Student: What is the target?

Tutor: The molybdopterin synthase sulfur carrier subunit from Ktedonobacterales. The site spans strands, nearby loops, a short helix and the C-terminal tail.

Student: The target sequence is: MSDPVKVTATLRLPSTLSAYSGGKSQITVEAATVEQLLDALHKEHPLVWERLCTEQGAIREHVRIFVNNQLISGDEGLKTVLQPGQEVIVLPTTFNV

The starting antibody Fv is: VH: QVQLQESGPGLVKPSETLSLTCAVSGHSINNNYVWGWIRQPPGRGLEWIGSISGSGRTFTNPSLKSRATISVDTSKNQFSLKLNSVTAADTAVYYCARIMLPGGAIDYWGQGTLVTVSS VL: DIQLTQSPSFLSASVGDRVTIICRASQGIIDNLAWYQQKPGKAPKLLIYALDILQSGVPSRFSGSGSGTEFTLTISSLQPEDFATYYCQQGVGDQLTFGQGTKVEIK

Computed backbone of the complex, before any changes:
Amino acid sequence: MSDPVKVTATLRLPSTLSAYSGGKSQITVEAATVEQLLDALHKEHPLVWERLCTEQGAIREHVRIFVNNQLISGDEGLKTVLQPGQEVIVLPTTFNV
Amino acid sequence: QVQLQESGPGLVKPSETLSLTCAVSGHSINNNYVWGWIRQPPGRGLEWIGSISGSGRTFTNPSLKSRATISVDTSKNQFSLKLNSVTAADTAVYYCARIMLPGGAIDYWGQGTLVTVSS
Amino acid sequence: DIQLTQSPSFLSASVGDRVTIICRASQGIIDNLAWYQQKPGKAPKLLIYALDILQSGVPSRFSGSGSGTEFTLTISSLQPEDFATYYCQQGVGDQLTFGQGTKVEIK
């Protein structure tokens, strides 16, 4: 079917990444999916992107990214469709489920 | 609208087992959240007892691990607590909770149920 | 195990005052800190999660800050309805830990 429409989404970062974001705890991007969000991050905040992704564009094994409180992972996680105003959160998980 | 409701006996004798069930409505128990039990002795602070994922993986406060068992029944959309060998120190208001995975914050609490341990 | 210690344990203030409550962790925690308000006879209510994110429906006079081992809840202008006990809570690892609470009384 058709590609998802880009929406305004917020990426919230842990304080350990603030040096790489110029001190920001959150970054607003336009994206339709997690993959597009990471692509936008790569262009606009490459140092943050390098902490989250491998050179192949995969989410690093130790990075925890959540959308709607759901941990995303692997290539299927990258296809996750974003809804308007969603927060994408990078944090250590509580309870490894 | 998500609601959590505790149920179970309000009075338990020493050395017996405290047994509570949390009924969840407005949301299916799934692996997007963790489901937990918190207690509060009268006039005192909050203590996390333990939690369970929608698939049944449990996490328990080390201080209670020998006595506490948490289970989930997704077909009934309920999760439960059993606490063995209770004493007066286990008298508390017991809350069930929905716990967000990022950060471990509790966005929905049950109203709480007082359980008194007395002979 | 990570212990959280709140200070002060009790606080008395006037309407309109700026109130600050400190939560100290026994070891470093990332931004996995939440704050709750509890009124007598009621379940706690989430105010702030992930360090500084305000829960929906919570007045903007509440804010969270901090890093490392020291975290702060601030009420910029205390209101009569803010009389309550406040708890911090961390969730690093497979455990949740609460501070002992701070009771805020209105003068």

Tutor: H: and L: mark its heavy and light chains, each numbered sequentially; target residues have no prefix. Each variant is compared with the template, the best design so far. All structures and binding effects are computed, not measured, and may be mistaken.

Student: True or false: H:G103S with L:A50M strengthens binding.

Tutor: False; predicted binding weakens, with no reliable pose. Both original residues are small and graze L91, so larger ones may crowd it.

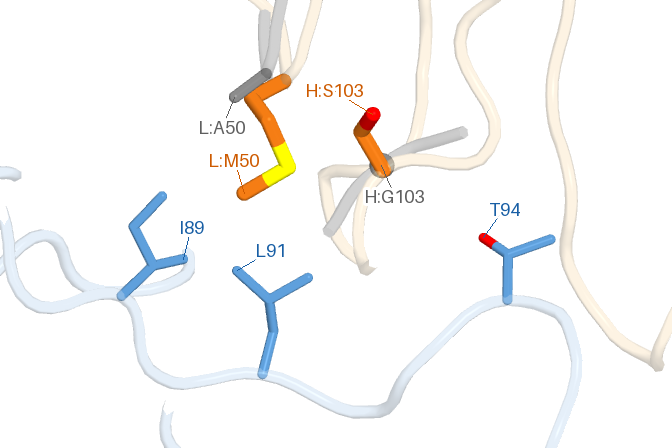
H:G103S and L:A50M near I89, L91 and T94, with old side chains gray, new ones orange and target residues blue. These views use one predicted model apiece and draw its polar contacts as dashes; the text follows the consensus of the predictions, so the two can differ.

Student: If H:Y33H and H:I99F were made, would binding suffer?

Tutor: Yes, it is predicted to, and the placement becomes uncertain. H:Y33 rests against N69 and H:I99 against F95. A rigid ring may not fit beside F95, though either substitution could be responsible.

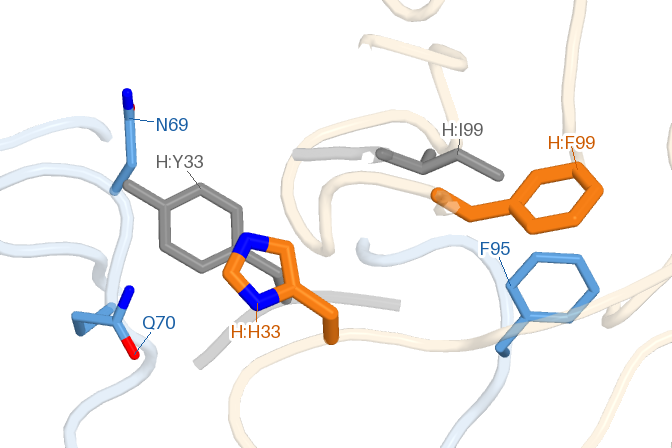
H:Y33H and H:I99F with N69, Q70 and F95.

Student: With H:L101D and H:G104T, would the complex be more or less stable?

Tutor: Less stable in the prediction, with no settled pose. In CDR-H3, H:L101 packs against F66 and V97, and H:G104's backbone hydrogen-bonds to T94. Aspartate probably suits those hydrophobic neighbours poorly.

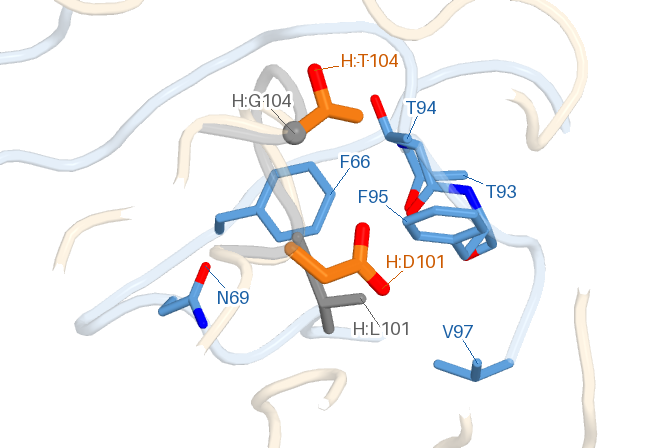
H:L101D and H:G104T laid onto the template's pose, near F66, T94 and V97.

Student: True or false: L:V92Y with L:D94N strengthens binding.

Tutor: True, predicted binding improves greatly, and this becomes the template. In CDR-L3, the tyrosine only brushes P92 and T94, while the asparagine stays against F95 but loses aspartate's bond to the N96 backbone. Elsewhere, L:I30 reaches T16 and L:N32 reaches L91. These modest changes don't readily explain the gain.

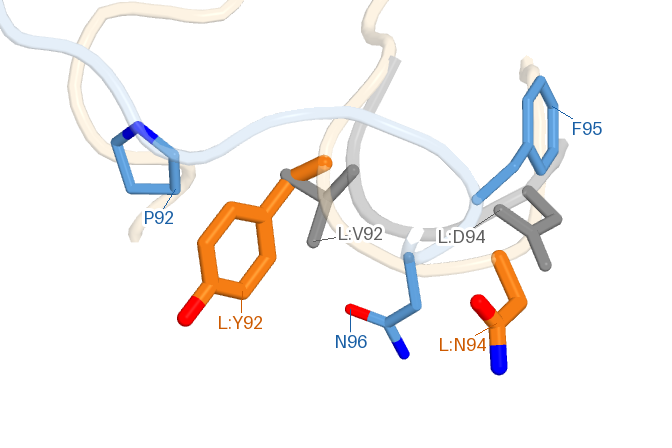
L:V92Y and L:D94N with P92, F95 and N96.

Student: Would binding suffer with H:P102K and L:D31E?

Tutor: No, it is expected to improve, so both are kept. Lysine retains proline's packing against F66 and N69, adding hydrogen bonds to N69 and the N68 backbone. Glutamate keeps the S15 bonds and reaches P14. Either longer side chain could be helping.

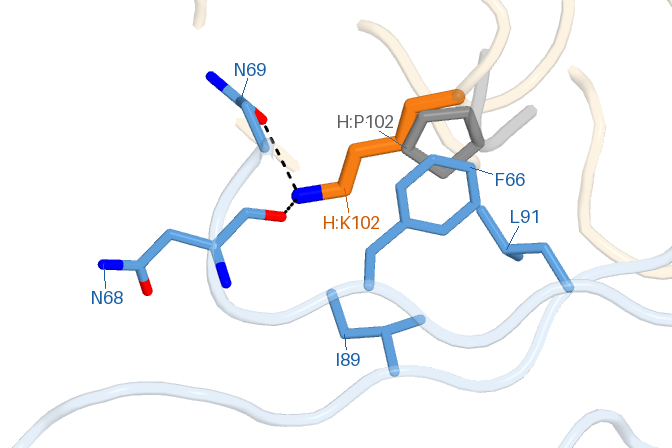
H:P102K among F66, N68 and N69.

Student: Do L:I30L and L:N94S make the complex more or less stable?

Tutor: Much less stable, as modelled, and the pose is unreliable. In this template, L:I30 lies against P14, T16 and P92, while L:N94 hydrogen-bonds to N96 and the tail's backbone. The pair alone can't show which matters.

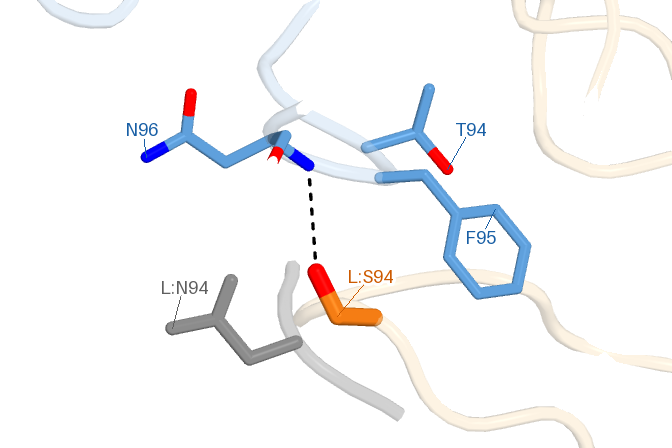
L:N94S beside T94, F95 and N96.

Student: True or false: L:I30L alone strengthens binding.

Tutor: False; predicted binding falls sharply, again without a dependable pose. This substitution suffices for the damage. Leucine is similarly hydrophobic, so isoleucine's branching near the backbone probably matters between P14, T16 and P92.

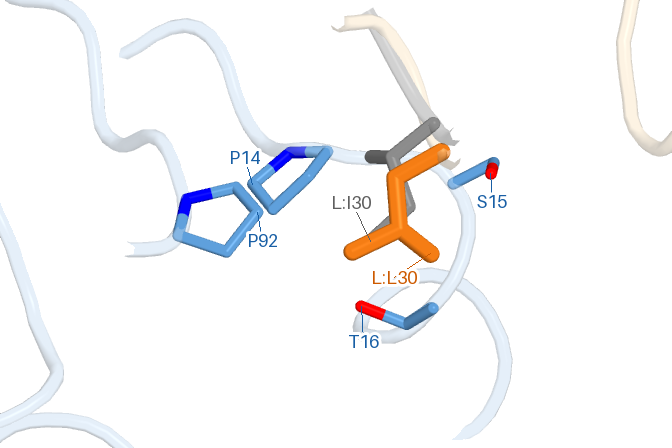
L:I30L among P14, T16 and P92.

Student: If H:F59L and H:G103F were made, would binding suffer?

Tutor: Yes, severely in the prediction, which finds no convincing arrangement. H:F59 covers F95 and V97, and H:G103 lies close to L91 and T94. Leucine may cover less, and phenylalanine may overfill glycine's space.

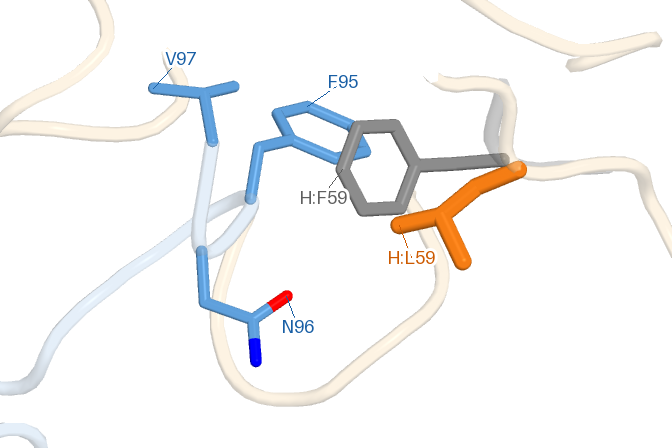
H:F59L laid onto the template's pose, near F95 and V97.

Student: Is the complex more or less stable with L:Y49R?

Tutor: Far less stable by computation, with the docking left uncertain. This framework tyrosine hydrogen-bonds to N69. Arginine can donate hydrogen bonds too, but presumably cannot replace the ring's shape.

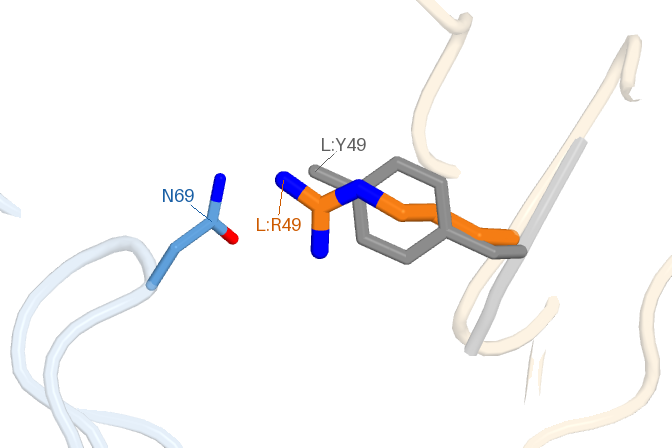
L:Y49R laid onto the template's pose, beside N69.

Student: True or false: H:K102F strengthens binding.

Tutor: False; predicted binding is much weaker. Phenylalanine keeps the packing against F66 and N69 and adds I89 and L91, but loses the hydrogen bonds to N68 and N69. Lysine's polar tip seems worth more than extra hydrophobic contact.

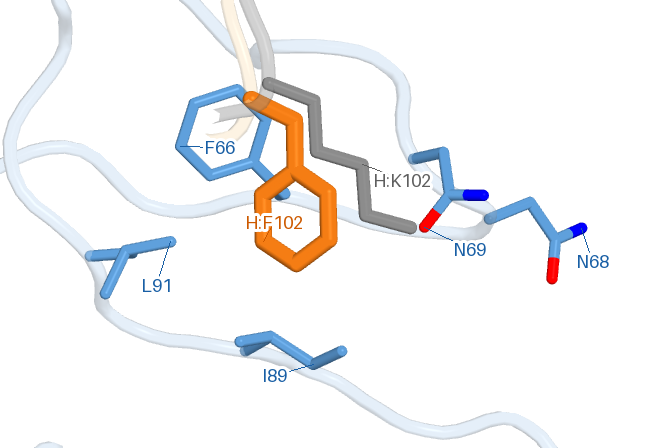
H:K102F with F66, N68, N69, I89 and L91.

Student: Would L:G91A harm binding?

Tutor: No, predicted binding improves, giving a new template. Glycine's backbone bond to T94 gives way to alanine packing against it. L:N32 also settles against T94 and L:I29 against T16, although L:G93 loses its bonds to the tail. The methyl probably fills a small gap.

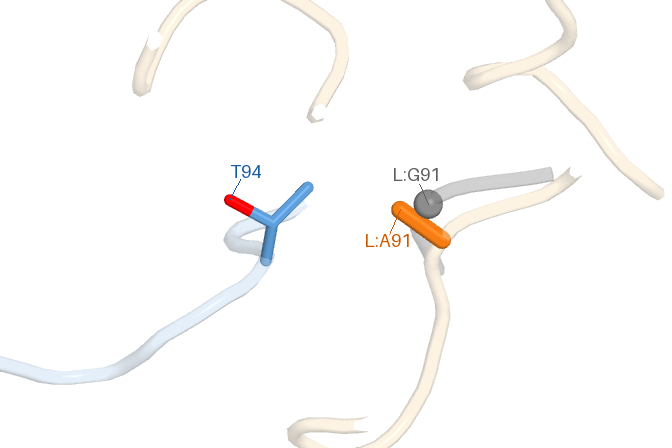
L:G91A beside T94.

Student: With H:S53P and H:G104N, is the complex more or less stable?

Tutor: Less stable, as predicted. Proline keeps serine's contact with V97, and asparagine bonds to R64 and T94, which glycine only grazed. However, H:I99 leaves F95, and bonds to the P92 and N96 backbones are lost, perhaps outweighing the gains.

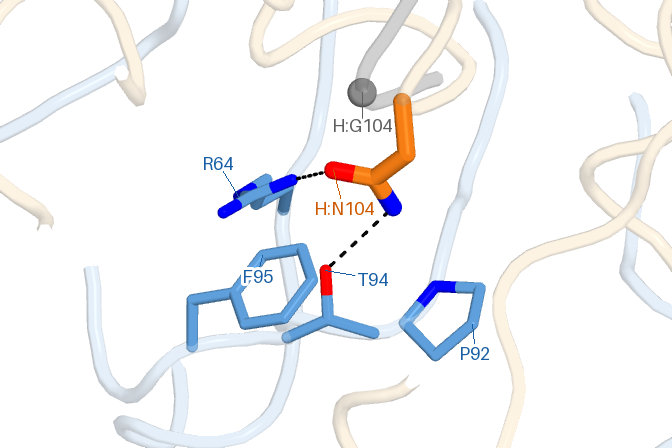
H:G104N with R64, T94 and F95.

Student: True or false: L:E31K with L:D52H strengthens binding.

Tutor: False; expected binding drops steeply, and no pose is trustworthy. L:E31 hydrogen-bonds to S15, and L:D52 in CDR-L2 forms a salt bridge with R12. Removing both carboxylates probably sacrifices these pairings and puts positive charge near the arginine.

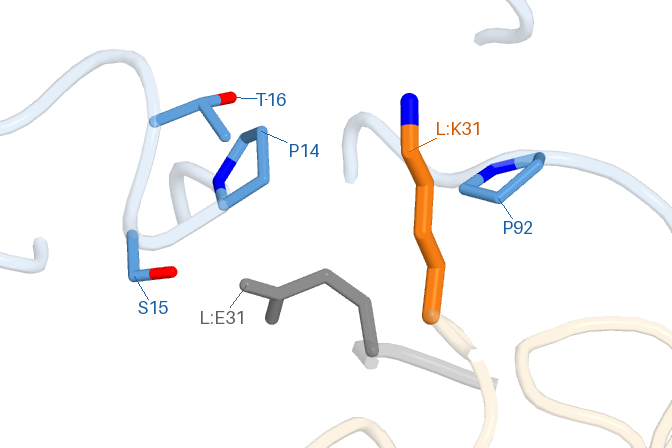
L:E31K near P14, S15 and T16.

Student: Would binding suffer with L:A91Y and L:N94T?

Tutor: Yes, heavily in the model, which cannot place the antibody reliably. Tyrosine may be too large where alanine meets T94, and threonine may miss asparagine's bonds to N96.

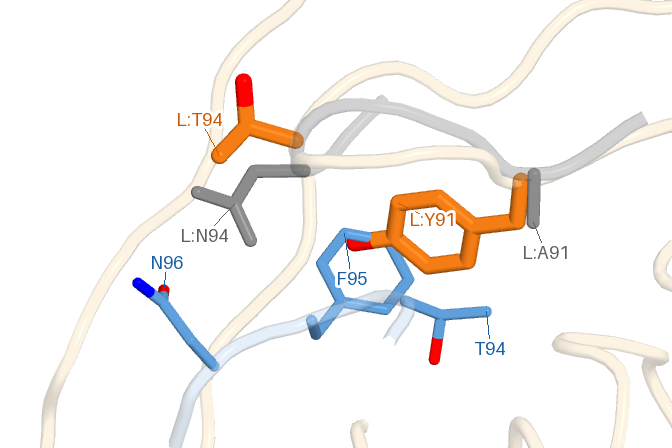
L:A91Y and L:N94T laid onto the template's pose, near T94, F95 and N96.

Student: Do H:F59L and H:G104P make the complex more or less stable?

Tutor: Much less stable, by prediction. Leucine still touches F95 and V97, and proline gains F95, but light-chain contacts with T16, L91 and P92 disappear. Proline may distort CDR-H3, though both variants with H:F59L fare badly, so neither substitution is cleared.

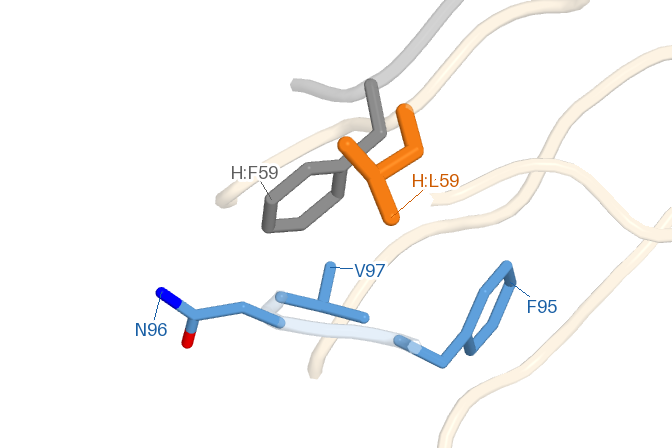
H:F59L against F95 and V97.

Student: True or false: L:N32S with L:N94S strengthens binding.

Tutor: False; predicted binding is essentially unchanged. L:S32 gives up the P92 backbone bond and T94 packing, merely skimming L91. L:S94 stays against F95 and swaps bonds to N96 for bonds to the T94 backbone, which may compensate. The template stays.

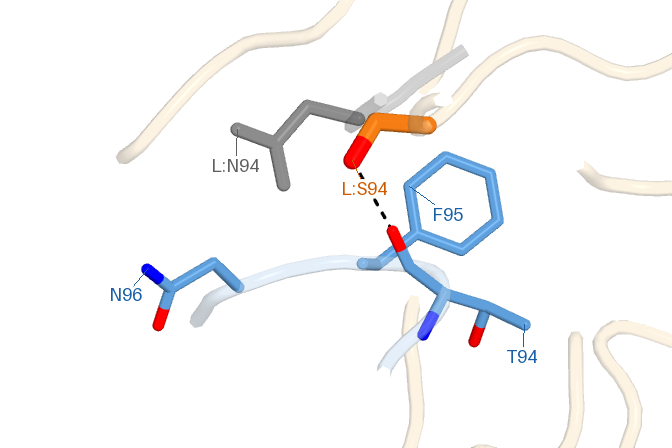
L:N94S with T94, F95 and N96.

Student: If L:E31D and L:N94D were made, would binding suffer?

Tutor: No, it is expected to hold steady, and the template is retained. L:D31 keeps the S15 bonds but loses P92; L:D94 keeps F95 and the N96 backbone bond but loses the side-chain one. Both restore starting residues, hinting that L:V92Y and H:P102K drive the earlier paired gains, though neither is added alone.

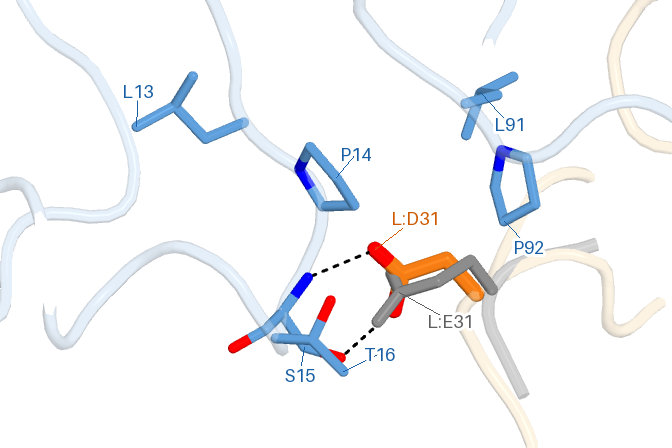
L:E31D near P14, S15 and P92.

Student: Is the complex more or less stable with L:N32Y?

Tutor: Far less stable in the prediction, with no credible pose. Asparagine bonds to the P92 backbone and packs against T94. Since serine is tolerated in a paired variant, tyrosine's bulk is the likelier problem.

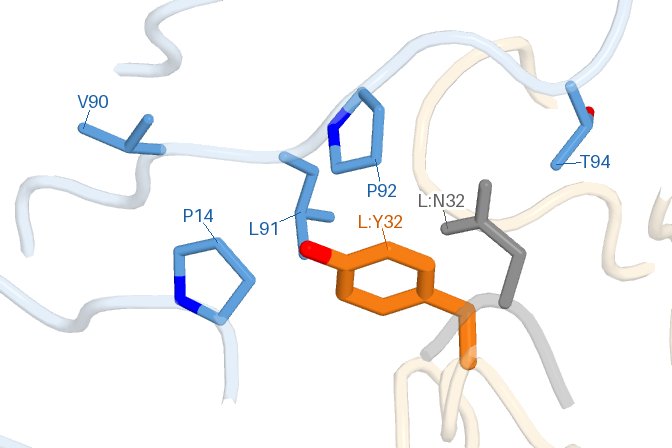
L:N32Y among L91, P92 and T94.

Student: Which design is best overall?

Tutor: The one carrying H:P102K, L:D31E, L:G91A, L:V92Y and L:D94N. It is predicted to bind far better than the start, with a confidently modelled interface.

Its sequence is: VH: QVQLQESGPGLVKPSETLSLTCAVSGHSINNNYVWGWIRQPPGRGLEWIGSISGSGRTFTNPSLKSRATISVDTSKNQFSLKLNSVTAADTAVYYCARIMLKGGAIDYWGQGTLVTVSS VL: DIQLTQSPSFLSASVGDRVTIICRASQGIIENLAWYQQKPGKAPKLLIYALDILQSGVPSRFSGSGSGTEFTLTISSLQPEDFATYYCQQAYGNQLTFGQGTKVEIK

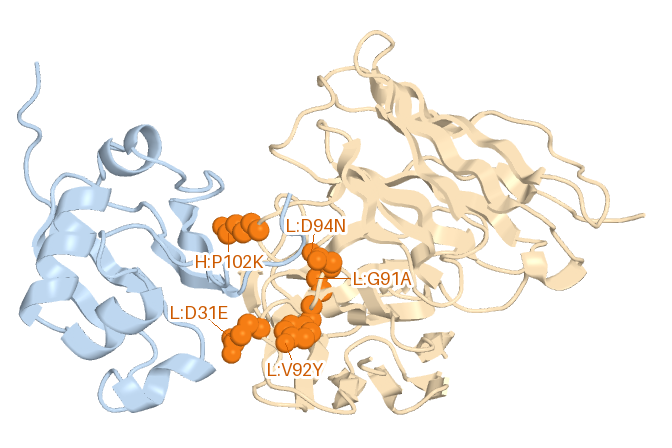
The final complex, with the target pale blue, the binder pale orange and side chains differing from the start as orange spheres.

Student: What does this target want from a binder?

Tutor: The predictions favor a largely hydrophobic pocket around F95, lined by H:V34, H:W48, H:S51, H:F59, H:I99 and L:L96, with H:L101 against F66. They favor lysine at H:102, which bonds to N68 and N69 and, in the final model, forms a salt bridge with E87. Acidic residues suit L:31 and L:52, facing S15 and R12. Alanine at L:91 fits against T94, and L:94 accepts asparagine, aspartate or serine in the combinations tried.

They also favor keeping L:I30, L:Y49 and L:Y92, and avoiding aromatic rings at L:32 and H:102. Every variant that replaces glycine at H:103 or H:104 fares worse, though always with a second substitution, so those positions are probably best left small.